Side-chain substitutions in a minibinder against pyridoxamine 5'-phosphate oxidase

This site on pyridoxamine 5'-phosphate oxidase from Actinomycetes poses a mixed chemical problem. An acidic helix lies beside a stretch rich in proline, leucine and alanine, so a binder meets charged groups, nonpolar surface and exposed backbone within a small area. All structures and effects described here are predicted, and none rests on a binding measurement.

Target sequence: MKLDSAGLEILSGGECLDLLASAPIGRIVFTDRALPAVQPVNFCLLDGNIVIRTAPGSKLAAAARNAVVAFEADDFDVTFRRGWSVTAVGHARAVSEPEEIARLSALPLTPWVPGTHDHFIVMAPEQISGRRLNR

Starting binder, a helical protein of 77 residues: NREILRAYALMVVRIALRRGISPEEAFRVMLSDRELREAFREKLRSLSPEERREVGRVLNELIDEILEKLRRYRRRR

Co-folded model of the target and the binder:
């Protein structure tokens, strides 16, 4: 077990992906008009990539033009002060190819608004790191 | 394909862990959402009864794999 200077367990890349995949909600961080924006999102992992379904015309969809973004998920028990966090950094793109859209449409990602034509965003986790607070 | 089924297995596990319920109950909770139910049923639409049973077997296998892996992470000291 490796610890950082603050005493938190440093997670391996594989464990980071497994924990990230198990989280119910994530947060994507992107640039909106030169400022950081943070948006909570439902997501899935597919083939090691983070897949997000977002509303048409969203600021996230407009920003996802092979831009560098961050993605964070965590699961922290405030009563027992234990849990983990994982952060990924990589490029995000909006999906336009019909075959890719068809495949992603099979994922368990519900639209935020029923009946809305929405978009898929795919982010590759080019850098991934995580920490666990053990008790 | 197996990676799509893994995404459904992960959803079931997420629900089970967050609510403290069995994977069987979590599966029913997942399918209580109309959009998820329709997406899952569309995946099954063209399959034979035997192929549908195989999907169920693979899904249960993946759920068990995910739960065992997560339990090991919590037991590591």
């Amino acid at each position: 077990m490796k610890l950082d200077s603050a005493g938190l367990e440093i997670l391996s890349g594989g464990e980071c992906l497994d924990l990230l995949a198990s989280a119910p909600i994530g947060r994507i961080v992107f640039t909106d008009r030169a400022l950081p924006a943070v948006q909570p999102v439902n997501f899935c992992l597919l083939d090691g990539n983070i897949v997000i379904r977002t509303a048409p015309g969203s600021k996230l969809a407009a920003a996802a033009r092979n831009a560098v973004v961050a993605f964070e998920a965590d699961d922290f028990d405030v009563t027992f002060r234990r849990g983990w966090s994982v952060t990924a950094v990589g490029h995000a793109r909006a999906v336009s190819e019909p075959e890719e859209i068809a495949r992603l449409s099979a994922l368990p990602l519900t639209p935020w608004v029923p009946g809305t034509h929405d978009h898929f965003i795919v982010m590759a986790p080019e850098q991934i790191s995580g920490r666990r607070l053990n008790r | 394909n197996r990676e799509i089924l893994r995404a459904y297995a992960l959803m079931v596990v997420r629900i089970a862990l967050r609510r403290g319920i069995s994977p069987e109950e979590a599966f029913r909770v997942m399918l209580s959402d109309r959009e998820l139910r329709e997406a899952f049923r569309e995946k099954l639409r063209s399959l034979s009864p035997e192929e549908r049973r195989e999907v169920g077997r693979v899904l249960n296998e993946l759920i068990d794999e995910i739960l065992e892996k997560l339990r090991r992470y919590r037991r590591r000291r």

Each trial modifies the working design, the best variant so far, and is compared with it. Substitutions always refer to the binder and are carried forward only where stated.

In trial 1, R76N is expected to leave affinity about unchanged. Binder R76, in helix 4, forms salt bridges with target E9 and E15 but also lies near target R132. Asparagine gives up both attraction and repulsion, which may roughly cancel.

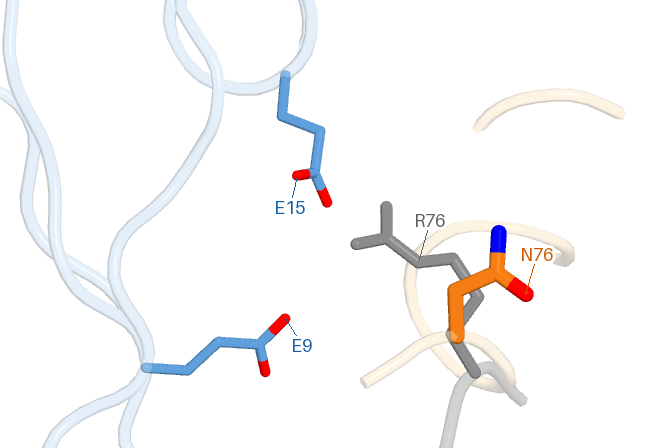
R76N beside target E9 and E15, with the old side chain gray, the new one orange and target residues blue. Dashes in these pictures mark polar contacts in a single prediction; a bond that most other predictions lack is treated as absent in the text.

Trial 2, K69F, is expected to reduce affinity greatly. The helix 4 lysine forms a salt bridge with target D18, which phenylalanine cannot do. The variant has no reliable modelled placement, so loss of that charge pair is only a likely cause.

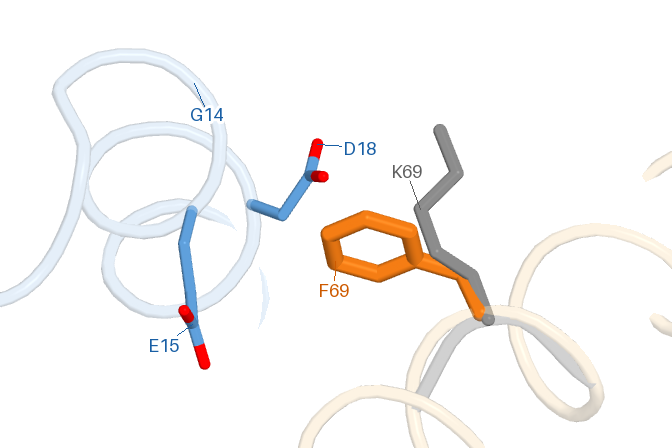
K69F overlaid on the earlier pose, with target G14, E15 and D18.

Trial 3 combines D33H and L36T, with little predicted effect on affinity. Binder loop position 33 only grazes target T110 with either side chain. In helix 3, threonine keeps leucine's contact with target P108 and replaces packing against T110 with a hydrogen bond, apparently an even exchange.

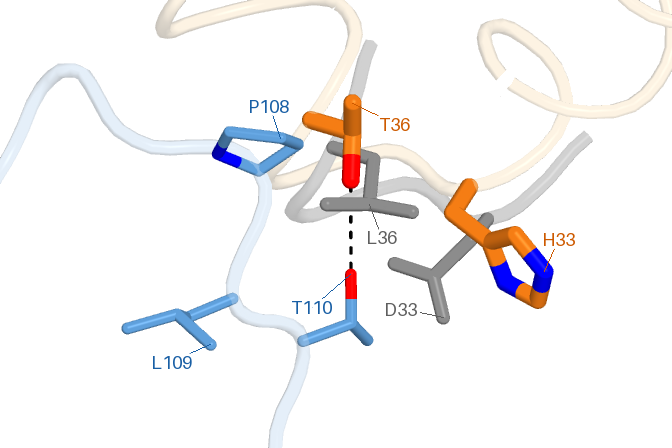
L36T and D33H with target P108, L109 and T110.

For I4D, in trial 4, a large reduction in affinity is expected. Binder I4, in helix 1, rests against target L46, A106 and L107. Burying a carboxylate among these nonpolar residues is probably costly, although the variant cannot be placed with confidence.

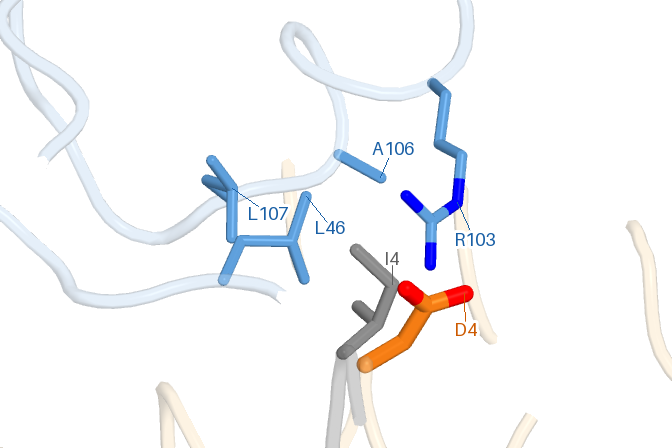
I4D overlaid on the earlier pose, with target L46, R103, A106 and L107.

Trial 5 pairs L10Y with E42R and is expected to enhance affinity greatly. In helix 1, tyrosine extends leucine's contact with target A21 to S22. In helix 3, arginine hydrogen-bonds to the backbone of target S105, where glutamate had no steady partner. Binder R14 also gains hydrogen bonds to the target backbone at A21 and S22. Either substitution may contribute, and both enter the working design.

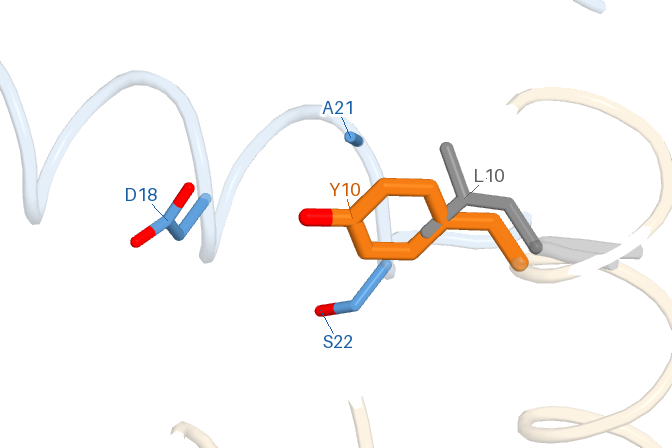
L10Y with target D18, A21 and S22.

In trial 6, M11F and E35M leave predicted affinity about level. The new side chains preserve packing against target P108 and P111, respectively. The salt bridge from binder E35 to target R53 disappears, along with some backbone hydrogen bonding elsewhere, and nonpolar contact may compensate.

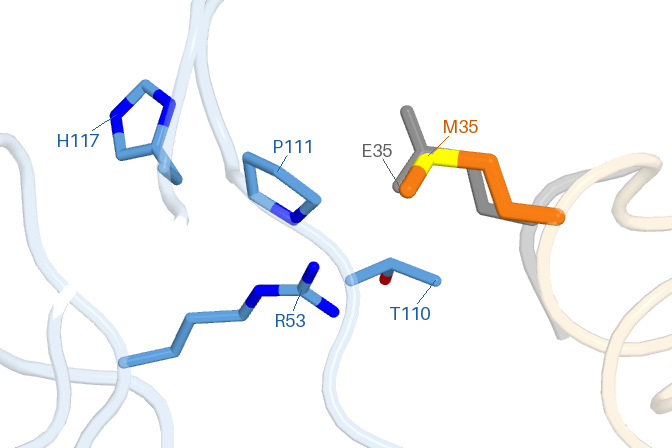
E35M with target R53, T110, P111 and H117.

A7W and L70I, in trial 7, are expected to reduce affinity sharply. Binder A7 fits against target C44 and P108, while binder L70 touches target S22. Tryptophan may be too bulky for the alanine's space, but no dependable complex emerges and neither substitution is tested alone.

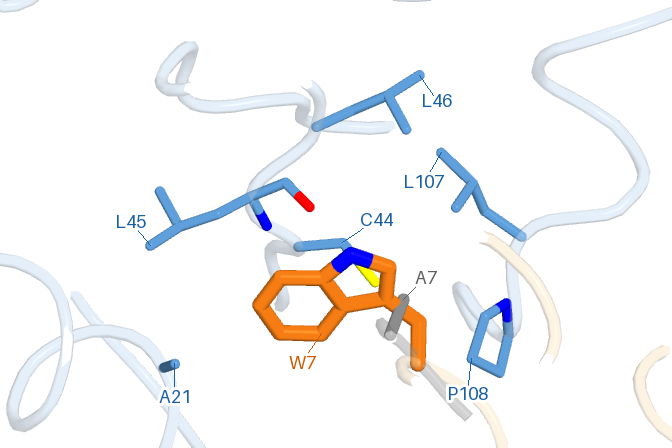
A7W with target A21, C44, L45, L46, L107 and P108.

Trial 8, R18K, is predicted to be neutral for affinity. Neither side chain at this helix 1 position engages the target steadily, which probably explains the tolerance.

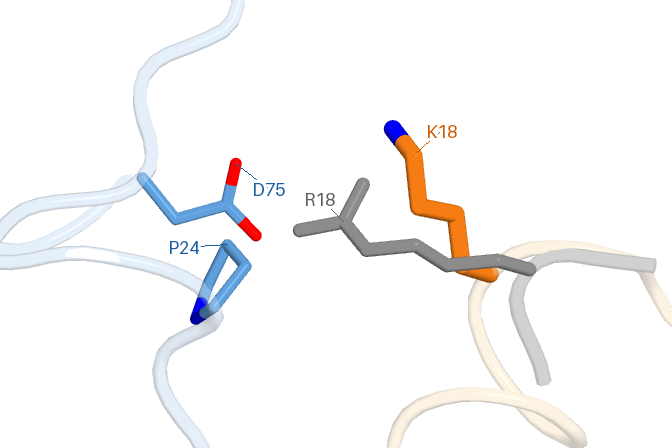
R18K with target P24 and D75.

Trial 9 introduces I4R and Y73R, and expected affinity is greatly reduced. Binder I4 covers target A106 and L107, while Y73, in binder helix 4, lies across target E15, D18 and L19 and hydrogen-bonds to D18. The variant's binding mode is uncertain. Charge at position 4 is again a plausible liability, though losing the tyrosine may also matter.

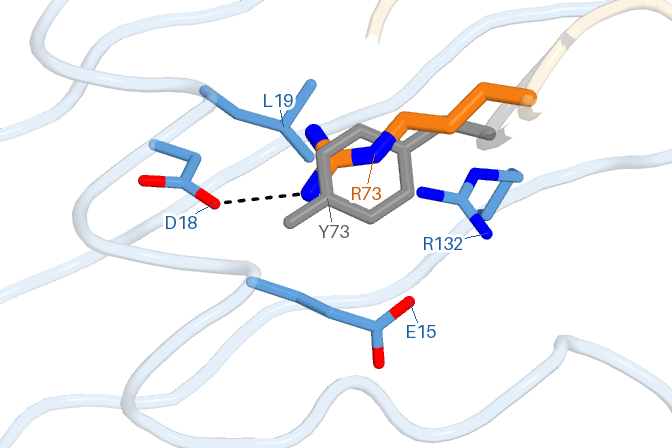
Y73R with target E15, D18, L19 and R132.

With R14E and R18K, trial 10 is expected to reduce affinity severely. Binder R14 hydrogen-bonds to the backbone of target A21, S22 and A23 and leans on P24. Glutamate cannot donate such bonds, and the variant finds no convincing position. Because R18K alone is neutral, R14E is the likely cause.

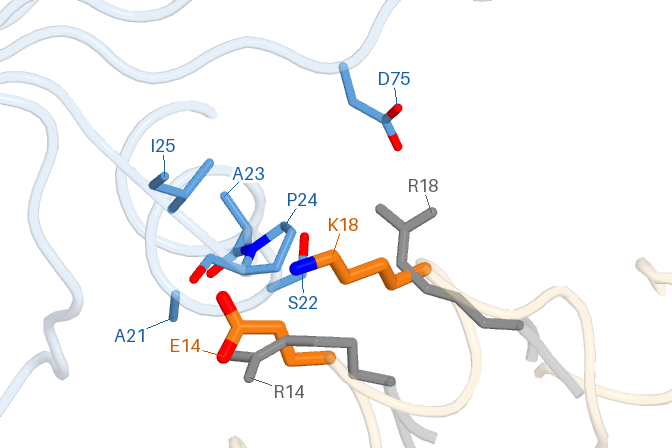
R14E and R18K overlaid on the earlier pose, with target A21, S22, A23, P24, I25 and D75.

In trial 11, E3I and Y10K bring a large predicted reduction in affinity. Isoleucine removes a negative charge near target D47, while lysine removes the ring covering target A21 and S22. The lost packing may outweigh any relief of repulsion, but there is no trustworthy structure to confirm this.

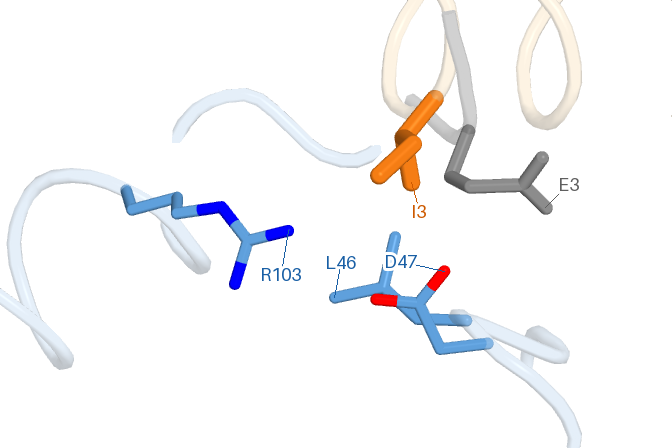
E3I with target L46, D47 and R103.

Trial 12, E3K with A39W, is expected to reduce affinity. Lysine turns the repulsion from target D47 into a salt bridge, and tryptophan, in helix 3, meets target A106. However, binder R14 and R42 lose their hydrogen bonds to target S22 and S105, respectively. The new contacts may come at the expense of more useful ones.

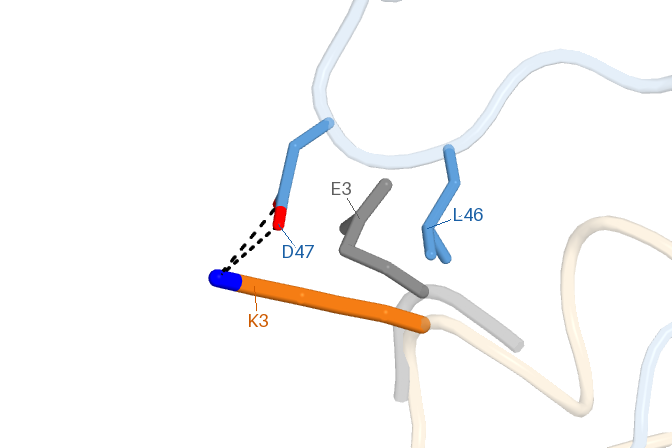
E3K with target L46 and D47.

Y8M, in trial 13, is expected to reduce affinity greatly. This helix 1 tyrosine spans target A106, L107 and P108 and hydrogen-bonds to the A106 backbone. Methionine retains only the P108 contact, and binder R42 loses its bond to target S105. The tyrosine thus appears to anchor this part of the interface.

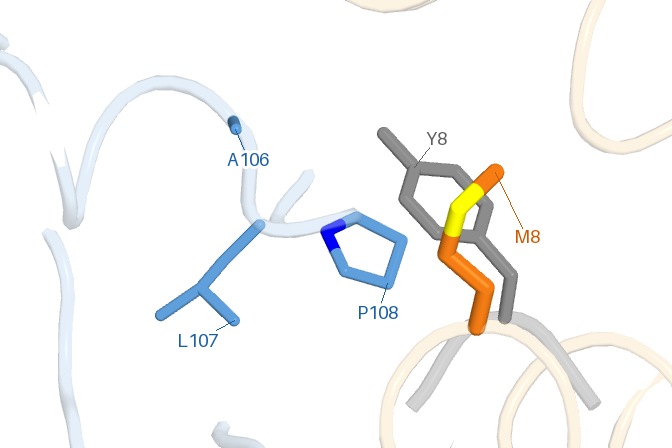
Y8M with target A106, L107 and P108.

Trial 14 combines I4V and Y73H, and reduced affinity is expected. Valine still touches target A106 and L107. Histidine keeps the hydrogen bond to target D18 but no longer reaches L19, and binder R14 loses its bonds to target A21 and S22. Either smaller side chain could loosen the fit.

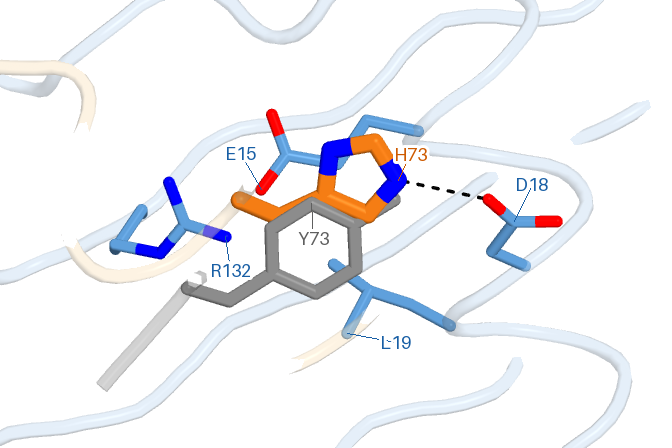
Y73H with target E15, D18, L19 and R132.

In trial 15, K43F is expected to enhance affinity, and it joins the working design. The helix 3 lysine rests against target A106, whereas phenylalanine only brushes it, so the contacts do not explain the gain.

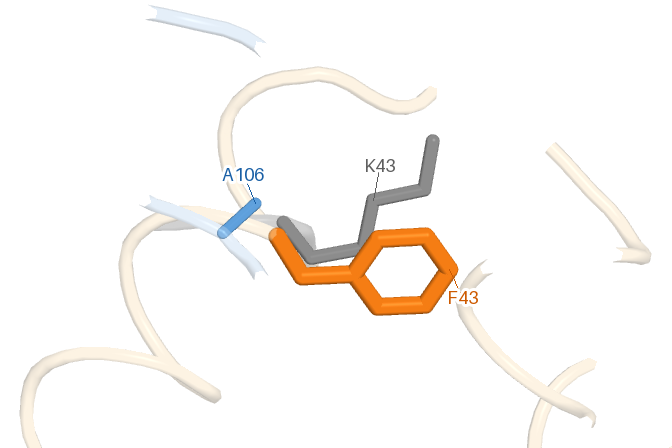
K43F with target A106.

Y8F and R42F together reduce predicted affinity in trial 16. Binder F8 keeps contact with target A106 and P108 but loses L107, and binder F42 lies against target S105 and A106. Neither ring can hydrogen-bond to the target backbone as the previous side chains do, which suggests that packing alone is an incomplete replacement.

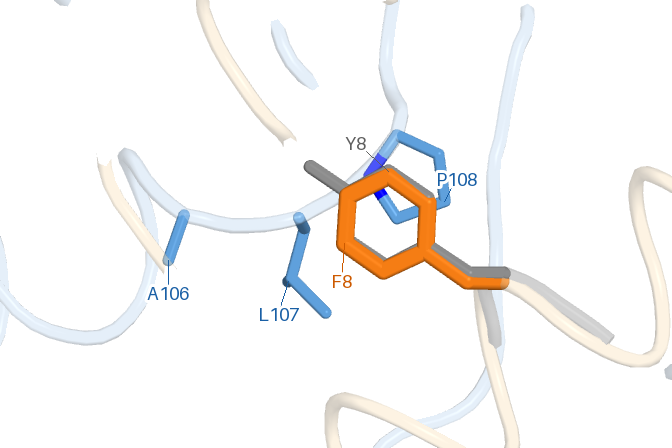
Y8F with target A106, L107 and P108.

For trial 17, I4L with Y73R, the expectation is reduced affinity. Leucine adds contact with target L46, and arginine exchanges the hydrogen bond to target D18 for a salt bridge, so the contacts offer no clear reason. The loss is milder than in trial 9, hinting that I4R is responsible for part of that larger drop.

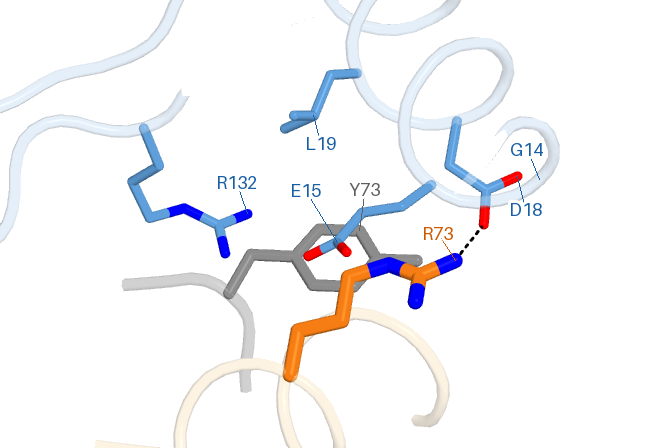
Y73R with target G14, E15, D18, L19 and R132.

Trial 18 introduces L17R and S46M, which are expected to enhance affinity and are both retained. Position 17, in binder helix 1, has no persistent target contact before or after, and the helix 3 methionine only skims target R103 and A106. The gain has no evident source at the interface.

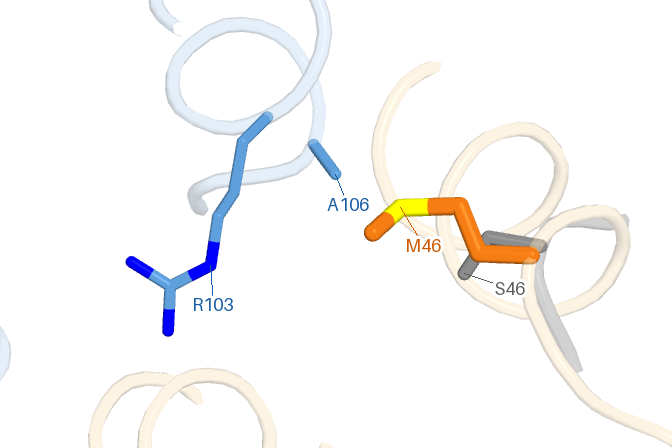
S46M with target R103 and A106.

The best design overall carries L10Y, L17R, E42R, K43F and S46M. Its interface is modelled with confidence, and its predicted affinity is greatly enhanced over the start.

Final sequence: NREILRAYAYMVVRIARRRGISPEEAFRVMLSDRELREAFRRFLRMLSPEERREVGRVLNELIDEILEKLRRYRRRR

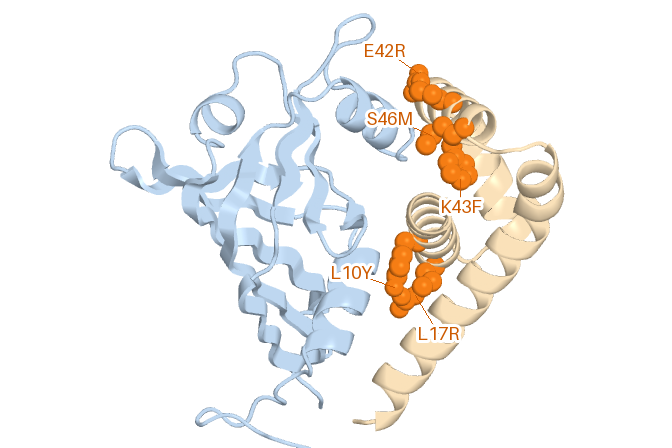
The whole final complex, with the target pale blue, the binder pale orange and side chains that differ from the start as orange spheres.

The predictions favor a binder that combines close packing with hydrogen bonds to the target backbone. Helix 1 appears to carry much of the interface. Against target A106 to P108, it does best with nonpolar isoleucine at position 4, small alanine at 7 and tyrosine at 8. Against target A21 to P24, the favored binder residues are Y10, for its ring, and R14, as a hydrogen-bond donor. Binder R42 suits the backbone of target S105, while binder K69 and Y73 offer target D18 a positive charge and a hydrogen bond. Binder F43 and the pair R17 and M46 are also favored, for unclear reasons, and positions 11, 18, 33, 35, 36 and 76 tolerate the alternatives tried.

The predictions argue against charge at binder position 4, methionine at 8, an acid at 14 and phenylalanine at 69. From paired substitutions, and so less certainly, they also disfavor bulk at 7, replacement of Y10 or Y73, and new contacts gained at the cost of existing hydrogen bonds to the target backbone.